Engineer: How does a small protein grip a helical surface where greasy and aromatic side chains lie among charged ones? It has to cover the former without stranding the latter away from water. Our target is a tetratricopeptide repeat protein from unclassified Acidobacteriota, and every edit is to a 63-residue minibinder.

The target sequence is: MAIYERGLEALQRHDYEGAGNLFDSVLRQYPEEKELHERVRLYLNICQRQVKPRESSPQTVDERLYAATLAINGGQYDQAIAHLRLVRDEDPDNDHALYMLAVAHAQRDEHAEAVAHLERAIALNHENRALARNDPDLEPLRDDESFRAALEAPPLAPRSPHPRRPFKSRTAR

The starting binder is: SSRPMTKEEAIEFIKELRSKGIPVLSFYFLEDGGPLIVKFERRYYVVKTKEELKELVKELYEQ

Predicted structure:
Amino acid sequence: MAIYERGLEALQRHDYEGAGNLFDSVLRQYPEEKELHERVRLYLNICQRQVKPRESSPQTVDERLYAATLAINGGQYDQAIAHLRLVRDEDPDNDHALYMLAVAHAQRDEHAEAVAHLERAIALNHENRALARNDPDLEPLRDDESFRAALEAPPLAPRSPHPRRPFKSRTAR
Amino acid sequence: SSRPMTKEEAIEFIKELRSKGIPVLSFYFLEDGGPLIVKFERRYYVVKTKEELKELVKELYEQ
């Protein structure tokens, strides 16, 4: 039981290798606990998916997306961008890859790249605008004017001849 | 059962989670019948079965 609880604590810290090792120990040390084993195997599967499969070189779009997901979780934004650019080149309408590119570039303080990818992701799937509003990974962009503009719904301009948006104007808080 | 979630099962379950205030930002299937990627706040999670997703949510958001 103490080993199982340490496994849960490691899982909450995102230490998936450590959690997996602890959960493997539970299976070995408590071989007759059928209900515990069922739950532990669920956690082992979860842990394995967060670190595995690590291809030495991902070859397909799905393998690259998986590798990019793990790279973002680990703060390896350079690696994530490399994988995601290959996905974008092969599937330019993949709004998920474009959104992840926006996140990775934002975490690197590359605001122009981040906003450009986000705008494209929103154009492909408008739900990405609402997701971006609530995404703490895009917090570095919070004061960027282009980012704020990308999060505004496009105006319905039925008859406005000159929609006025003064350069460098700030919306009221 | 340890079969992969269908897209319909994932949509329904995530709708339920969101109605309970659990912050599911996005989800994406890698392929038909493949793993589901789910973003909770700042972190992506890879799951395959409904049981895996249920247990993950319980661990992350249990009182």

Analyst: All structures and binding effects here are computed, not measured. Each round is compared with the template, the best design so far.

Engineer: What's the verdict on p.Gly33Leu/p.Val46Pro?

Analyst: Favourable: predicted binding improves, and this becomes the template. The binder's loop Gly33 makes no lasting contact, whereas leucine reaches target Asp62, Glu63 and Tyr66. In the third strand, proline keeps valine's packing against target Arg49 and Tyr66 but loses a backbone hydrogen bond to Gln50. The added nonpolar cover is a plausible reason, though the edits aren't separated.

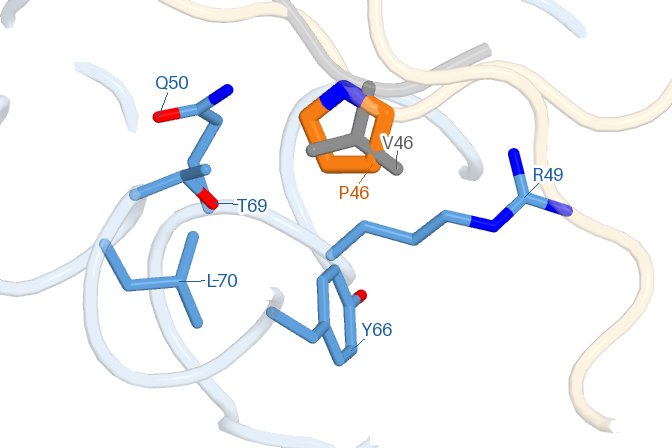
The p.Val46Pro site near target Arg49, Gln50 and Tyr66, with the old side chain gray, the new one orange and target residues blue. Each close-up shows one of several predicted models, with close polar atoms joined by dashes; the text follows the consensus of the predictions, so the two can differ.

Engineer: I need a binder at least as good as the template. Does p.Tyr28Met/p.Asp32Gly/p.Arg43Ile clear that bar?

Analyst: Yes, it's predicted to surpass it, so all three carry forward. Flexible Met28, in the first strand, keeps tyrosine's contacts with target His96 and Met100 and adds Leu65. Gly32 removes a negative charge near target Asp62, along with a backbone hydrogen bond. Ile43 trades arginine's contacts with target His14, Tyr16, Gln50 and Asn73 for Leu11. The binder also repositions, so credit is hard to assign.

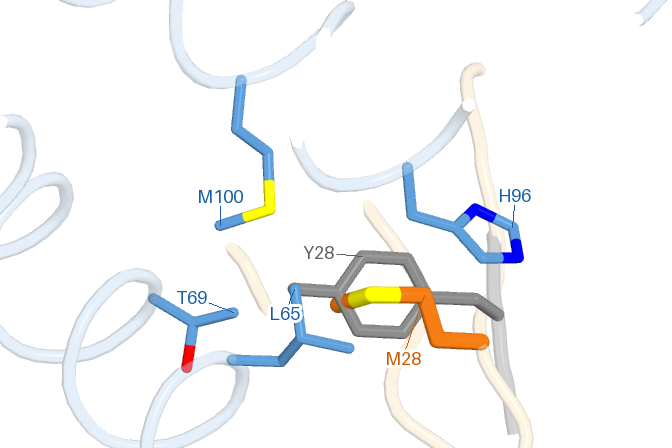
The p.Tyr28Met site with target Leu65, Thr69, His96 and Met100.

Engineer: Might p.Ser26Tyr/p.Met28Tyr/p.Ile43Arg make this a weaker binder?

Analyst: Yes, far weaker in the prediction, and the template stays. Ser26 only grazes target Leu131, while Tyr26 packs there and against His96 and Tyr99. Tyr28 adds target Thr69 and a hydrogen bond to Leu65's backbone, but Arg43 loses Leu11. The binder moves, and its Pro46 leaves target Arg49. Two bulky rings on one strand may gain local contacts at the expense of overall fit.

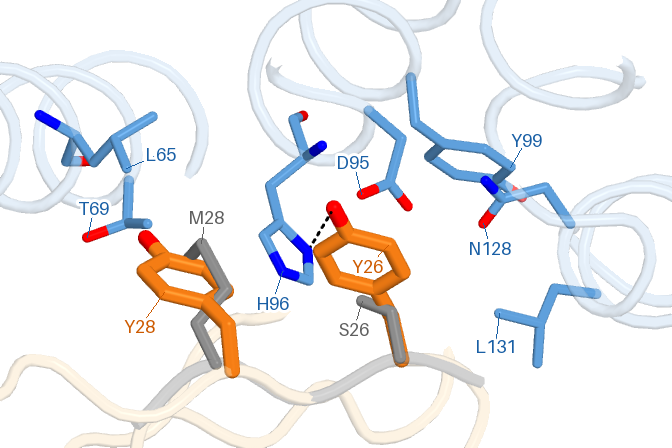
The p.Ser26Tyr/p.Met28Tyr sites with target Leu65, His96, Tyr99 and Leu131.

Engineer: Does p.Glu31Pro/p.Glu41Gly make the association less stable?

Analyst: No, computed stability is about the same, and we keep the template. Both are loop positions that only skim the target before and after, 31 at Asp62 and 41 at Asp135 and Pro136. Removing acids near acids might seem helpful, but these probably engage too little to matter.

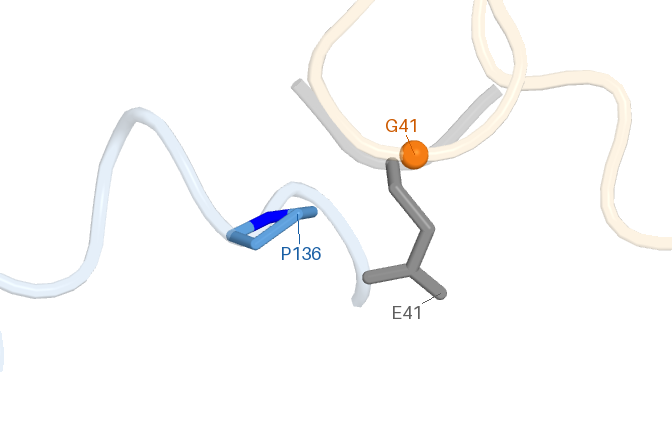
The p.Glu41Gly site beside target Pro136.

Engineer: How does p.Ile37Phe fare?

Analyst: Very unfavourably, with much weaker predicted binding, so it's dropped. Ile37, in the second strand, rests against target Tyr66. Phenylalanine keeps that contact and adds Thr69, so the contacts alone don't explain the loss. My inference is that a large, rigid ring fits this space less well than a compact, branched side chain.

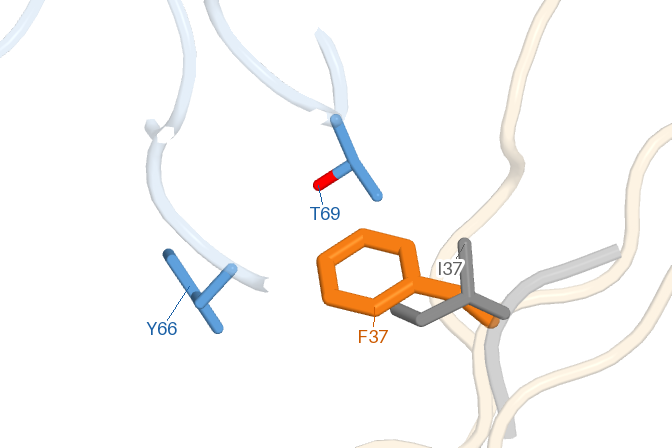
The p.Ile37Phe site with target Tyr66 and Thr69.

Engineer: Is p.Leu30Glu/p.Leu33Asn at least as good as the template?

Analyst: No, it's predicted to fall far short and isn't kept. The binder's Leu30 covers target Asp62, Leu65 and Tyr66, and Leu33 covers Asp62, Glu63 and Tyr66. Glu30 makes only a backbone hydrogen bond to Asp62, Asn33 has no lasting contact, and the binder shifts. Despite its acids, this patch seems to want nonpolar partners, which can lie against the ring and the carbon portions of the charged side chains.

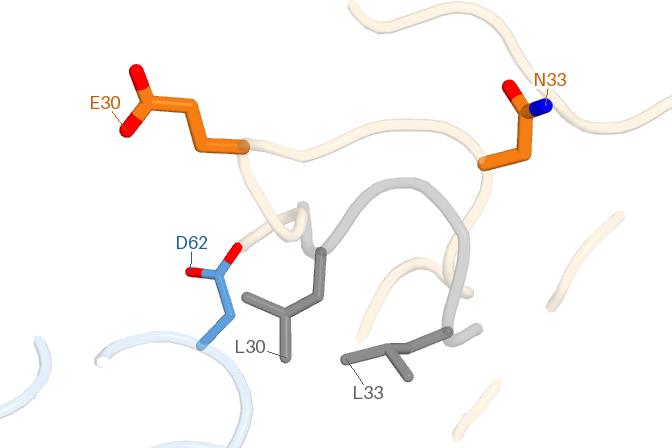
The p.Leu30Glu/p.Leu33Asn sites near target Asp62, with the old binder laid onto the new pose.

Engineer: Could you tell me whether p.Phe27Tyr weakens binding?

Analyst: Not weaker, just equivalent in the model, so Phe27 stays. Either ring only brushes target His96. Side chains alternate between the faces of a strand, so this one probably points away from the surface that the binder's Met28 meets.

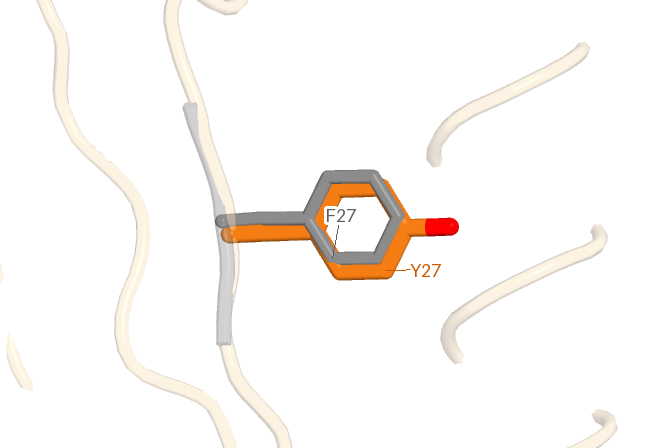
The p.Phe27Tyr site, with no target residue close enough to be drawn.

Engineer: Is the complex less stable with p.Leu25Val/p.Glu31Asp/p.Leu60Phe?

Analyst: Yes, it's predicted to be less stable, and the template holds. Leu25, in the first strand, lies against target Asn134 and Asp135, while the shorter valine only grazes Leu131. Asp31 gains a backbone hydrogen bond to target Asp62 but brings like charges together. Position 60, in the second helix, hardly meets the target either way. Lost reach or repulsion could be responsible.

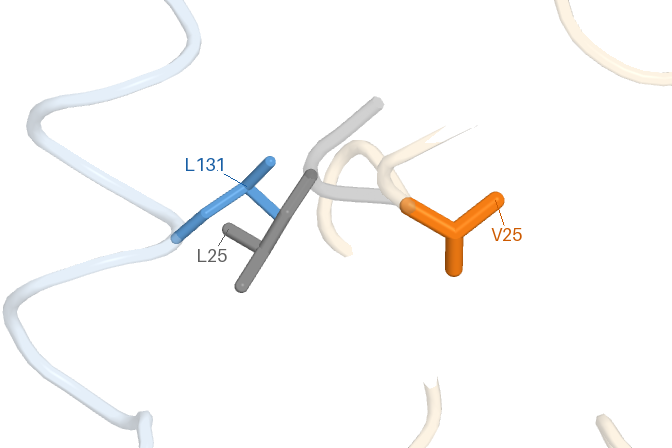
The p.Leu25Val site near target Leu131, with the old binder laid onto the new pose.

Engineer: What's the verdict on p.Leu30Lys/p.Ile43Tyr?

Analyst: Strongly unfavourable: modelled binding is much weaker, so neither is kept. Lysine might look like a partner for target Asp62, yet it scarcely reaches it and abandons leucine's packing on Leu65 and Tyr66. Tyr43 exchanges target Leu11 for Asn73, and the binder shifts. Both charges at position 30 now accompany large losses, which suggests a need for hydrophobic packing, though neither comes alone.

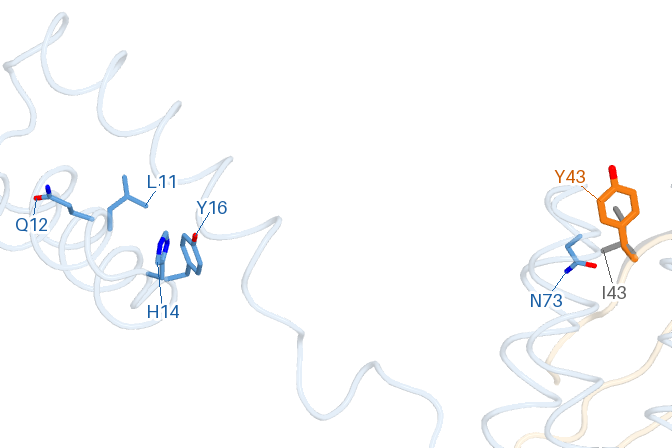
The p.Ile43Tyr site with target Leu11, His14, Tyr16 and Asn73.

Engineer: Does p.Met28Tyr/p.Glu52Met match or beat the template?

Analyst: No, its predicted binding falls short, and the template remains. Tyr28 retains target His96 and Met100 but loses methionine's contact with Leu65. In the second helix, Glu52 packs against target Leu42, which Met52 only brushes. Either loss could contribute.

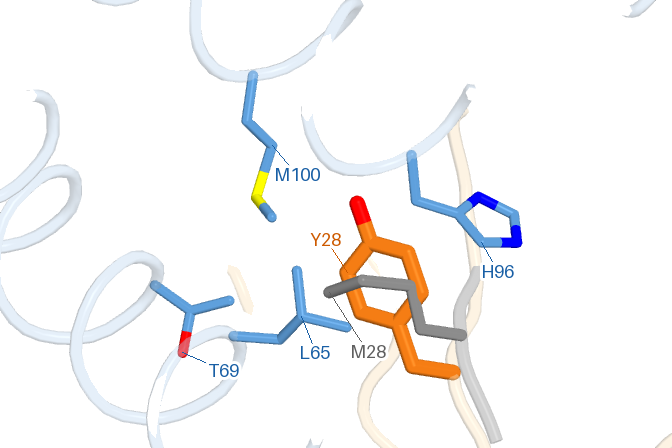
The p.Met28Tyr site with target Leu65, Thr69, His96 and Met100.

Engineer: Would p.Met28Gln/p.Glu52Tyr give a weaker binder?

Analyst: No, the prediction is about equivalent, so the template is unchanged. Polar Gln28 keeps only target His96, giving up Leu65 and Met100. Tyr52 stays against target Leu42, hydrogen-bonds to its backbone, and adds packing and a hydrogen bond at Asn45. A gain at one site may offset a loss at the other.

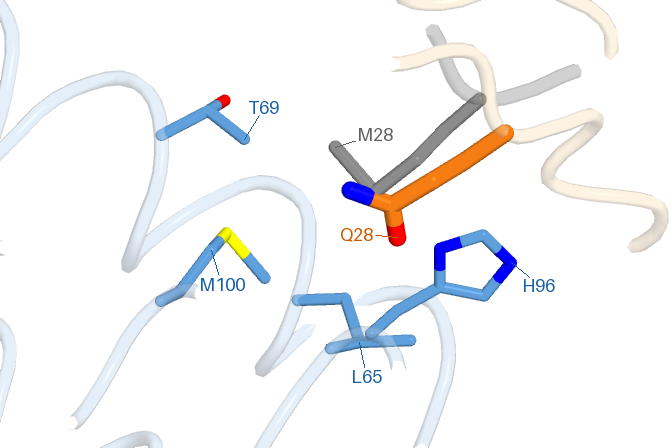
The p.Met28Gln site with target Leu65, Thr69, His96 and Met100.

Engineer: Does p.Val24Ile destabilise the association?

Analyst: No, predicted stability is much the same, and Val24 stays. This loop valine grazes target Leu131, and isoleucine makes no lasting contact. The binder's Leu25 and Ser26 settle against Leu131 and its Glu31 gains a backbone hydrogen bond to target Asp62, while its Glu59 loses a salt bridge to target Arg39.

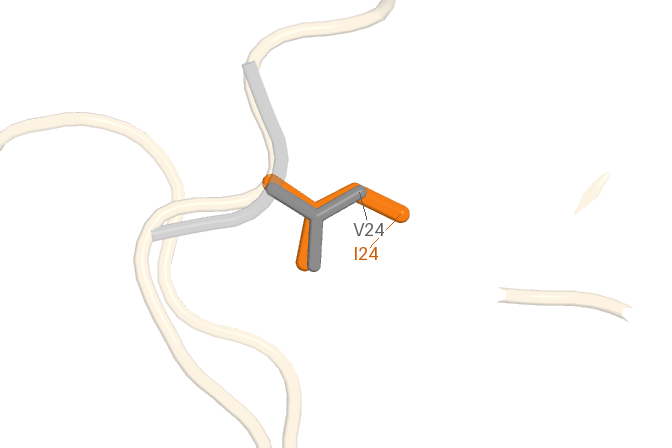
The p.Val24Ile site, with the old binder laid onto the new pose and no target residue close enough to be drawn.

Engineer: What's the call on p.Met28Gln/p.Glu59Arg?

Analyst: Unfavourable, with weaker computed binding, so it's set aside. Gln28 again touches only target His96. Glu59, in the second helix, pairs with target Arg39, hydrogen-bonds to Tyr4 and packs against Tyr43. Arginine replaces all that with a positive charge against Arg39. Repulsion probably adds to the lost packing.

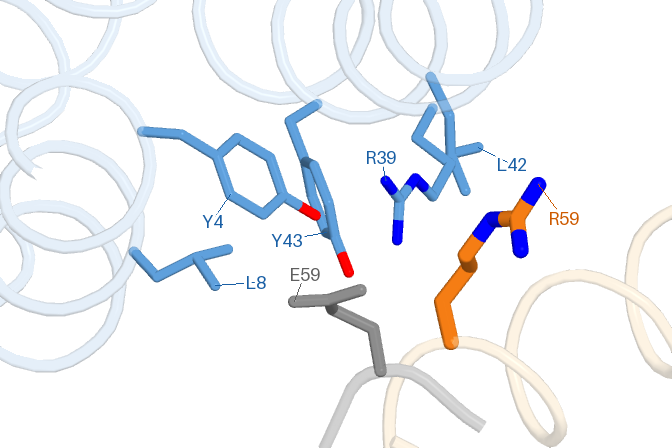
The p.Glu59Arg site with target Tyr4, Arg39 and Tyr43.

Engineer: I still need to equal the template. Does p.Pro35Thr clear that bar?

Analyst: Yes, it's predicted to surpass it and becomes the new template. Neither residue at this second-strand position holds a contact with the target. Elsewhere, the binder's Leu25 and Ser26 gain target Leu131, and its Glu31 gains a backbone hydrogen bond to target Asp62. Those also appear with p.Val24Ile without a benefit, so they don't fully explain it. Threonine suits strands and restores the backbone NH that proline lacks, so the effect may come through the binder's own fold.

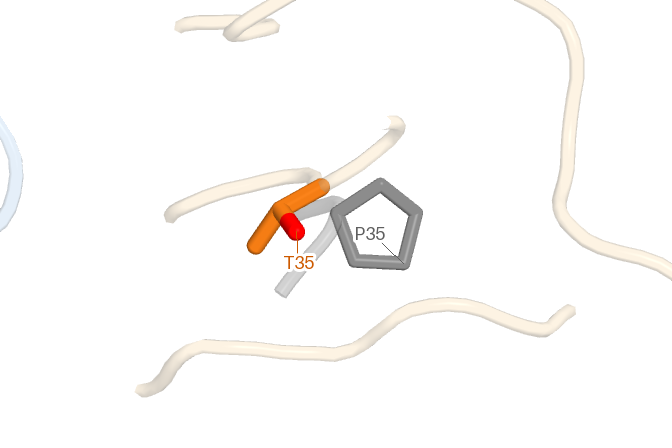
The p.Pro35Thr site, with no target residue close enough to be drawn.

Engineer: I was wondering whether p.Leu25Met/p.Ile37Arg/p.Glu59Lys makes a weaker binder.

Analyst: Yes, a far weaker one by prediction, and none is kept. Met25 loses leucine's hold on target Leu131, Asn134 and Asp135. Arg37 leaves target Tyr66 for a salt bridge with Glu127 and contacts with Asn128 and Leu131. Glu59 has no lasting contact in this template, and lysine only skims target Tyr66. The binder shifts, pulling its Met28 and Tyr44 off target Met100. The new salt bridge apparently can't repay the lost packing.

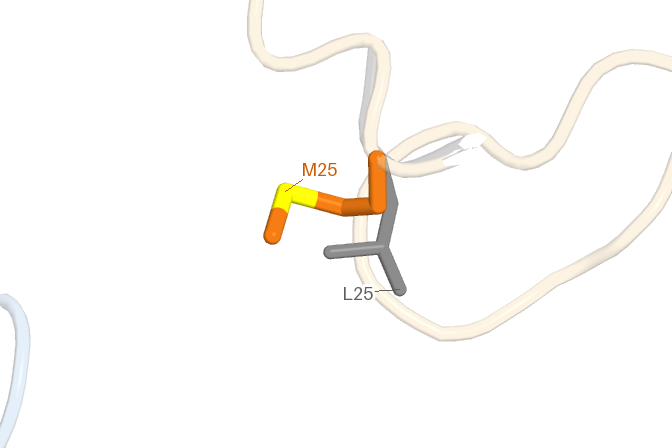
The p.Leu25Met site, with the old binder laid onto the new pose and no target residue close enough to be drawn.

Engineer: Does p.Lys39Arg/p.Glu41Ile/p.Ile43Val make the association less stable?

Analyst: Yes, much less stable in the model, so the template stands. Arg39, in the second strand, keeps lysine's salt bridges to target Asp135 and Asp137, and positions 41 and 43 are marginal before and after. However, the binder's Leu25 loses target Asn134 and Asp135, and its Arg42 loses a hydrogen bond to target Gln107. Bulkier arginine may disturb this corner, but no edit is isolated.

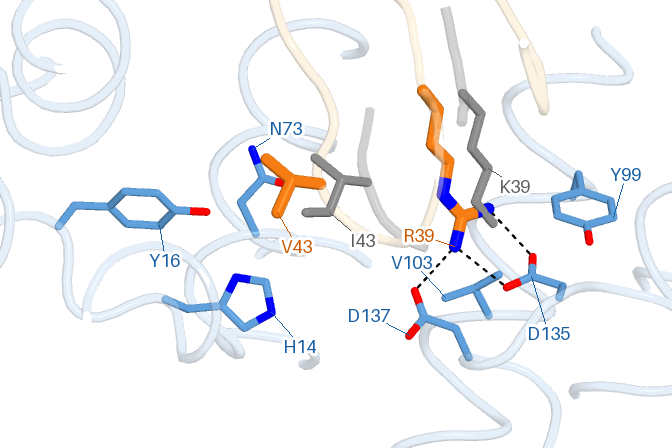
The p.Lys39Arg/p.Ile43Val sites with target His14, Tyr16, Asn73, Asp135 and Asp137.

Engineer: Which design comes out best overall?

Analyst: The one carrying p.Tyr28Met/p.Asp32Gly/p.Gly33Leu/p.Pro35Thr/p.Arg43Ile/p.Val46Pro. It's predicted to bind far better than the start, with a confidently modelled interface.

Its sequence is: SSRPMTKEEAIEFIKELRSKGIPVLSFMFLEGLGTLIVKFERIYYPVKTKEELKELVKELYEQ

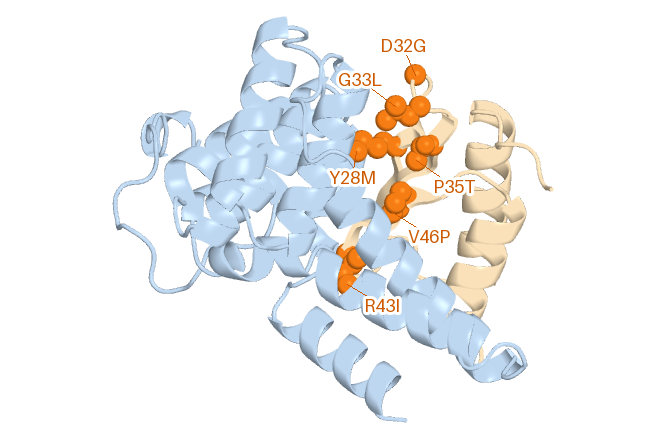
The whole final complex, with the target pale blue, the binder pale orange and side chains that differ from the start as orange spheres.

Engineer: So what does this target want from a binder?

Analyst: The predictions favour nonpolar cover around target Leu65 and Tyr66, supplied by the binder's Leu30, Leu33, Ile37 and Pro46. Binder Met28 spans target Leu65, His96 and Met100, although glutamine is tolerated there alongside binder Tyr52. Binder Leu25 reaches target Leu131, Asn134 and Asp135, and binder Tyr44 lies against target Thr69, Ile72 and Met100. Positive charge fits at the binder's Lys39 and Arg42, facing target Asp135 and Asp137, though those two residues are never tested alone. Threonine is preferred to proline at binder position 35, despite making no direct contact.

They argue against phenylalanine at binder position 37. With less certainty, because the edits come in groups, they also disfavour charge at 30 or 37, a polar residue at 33, tyrosine at 28, a shorter side chain at 25, and like charges facing each other. Extra contacts seem useful only when the existing packing survives.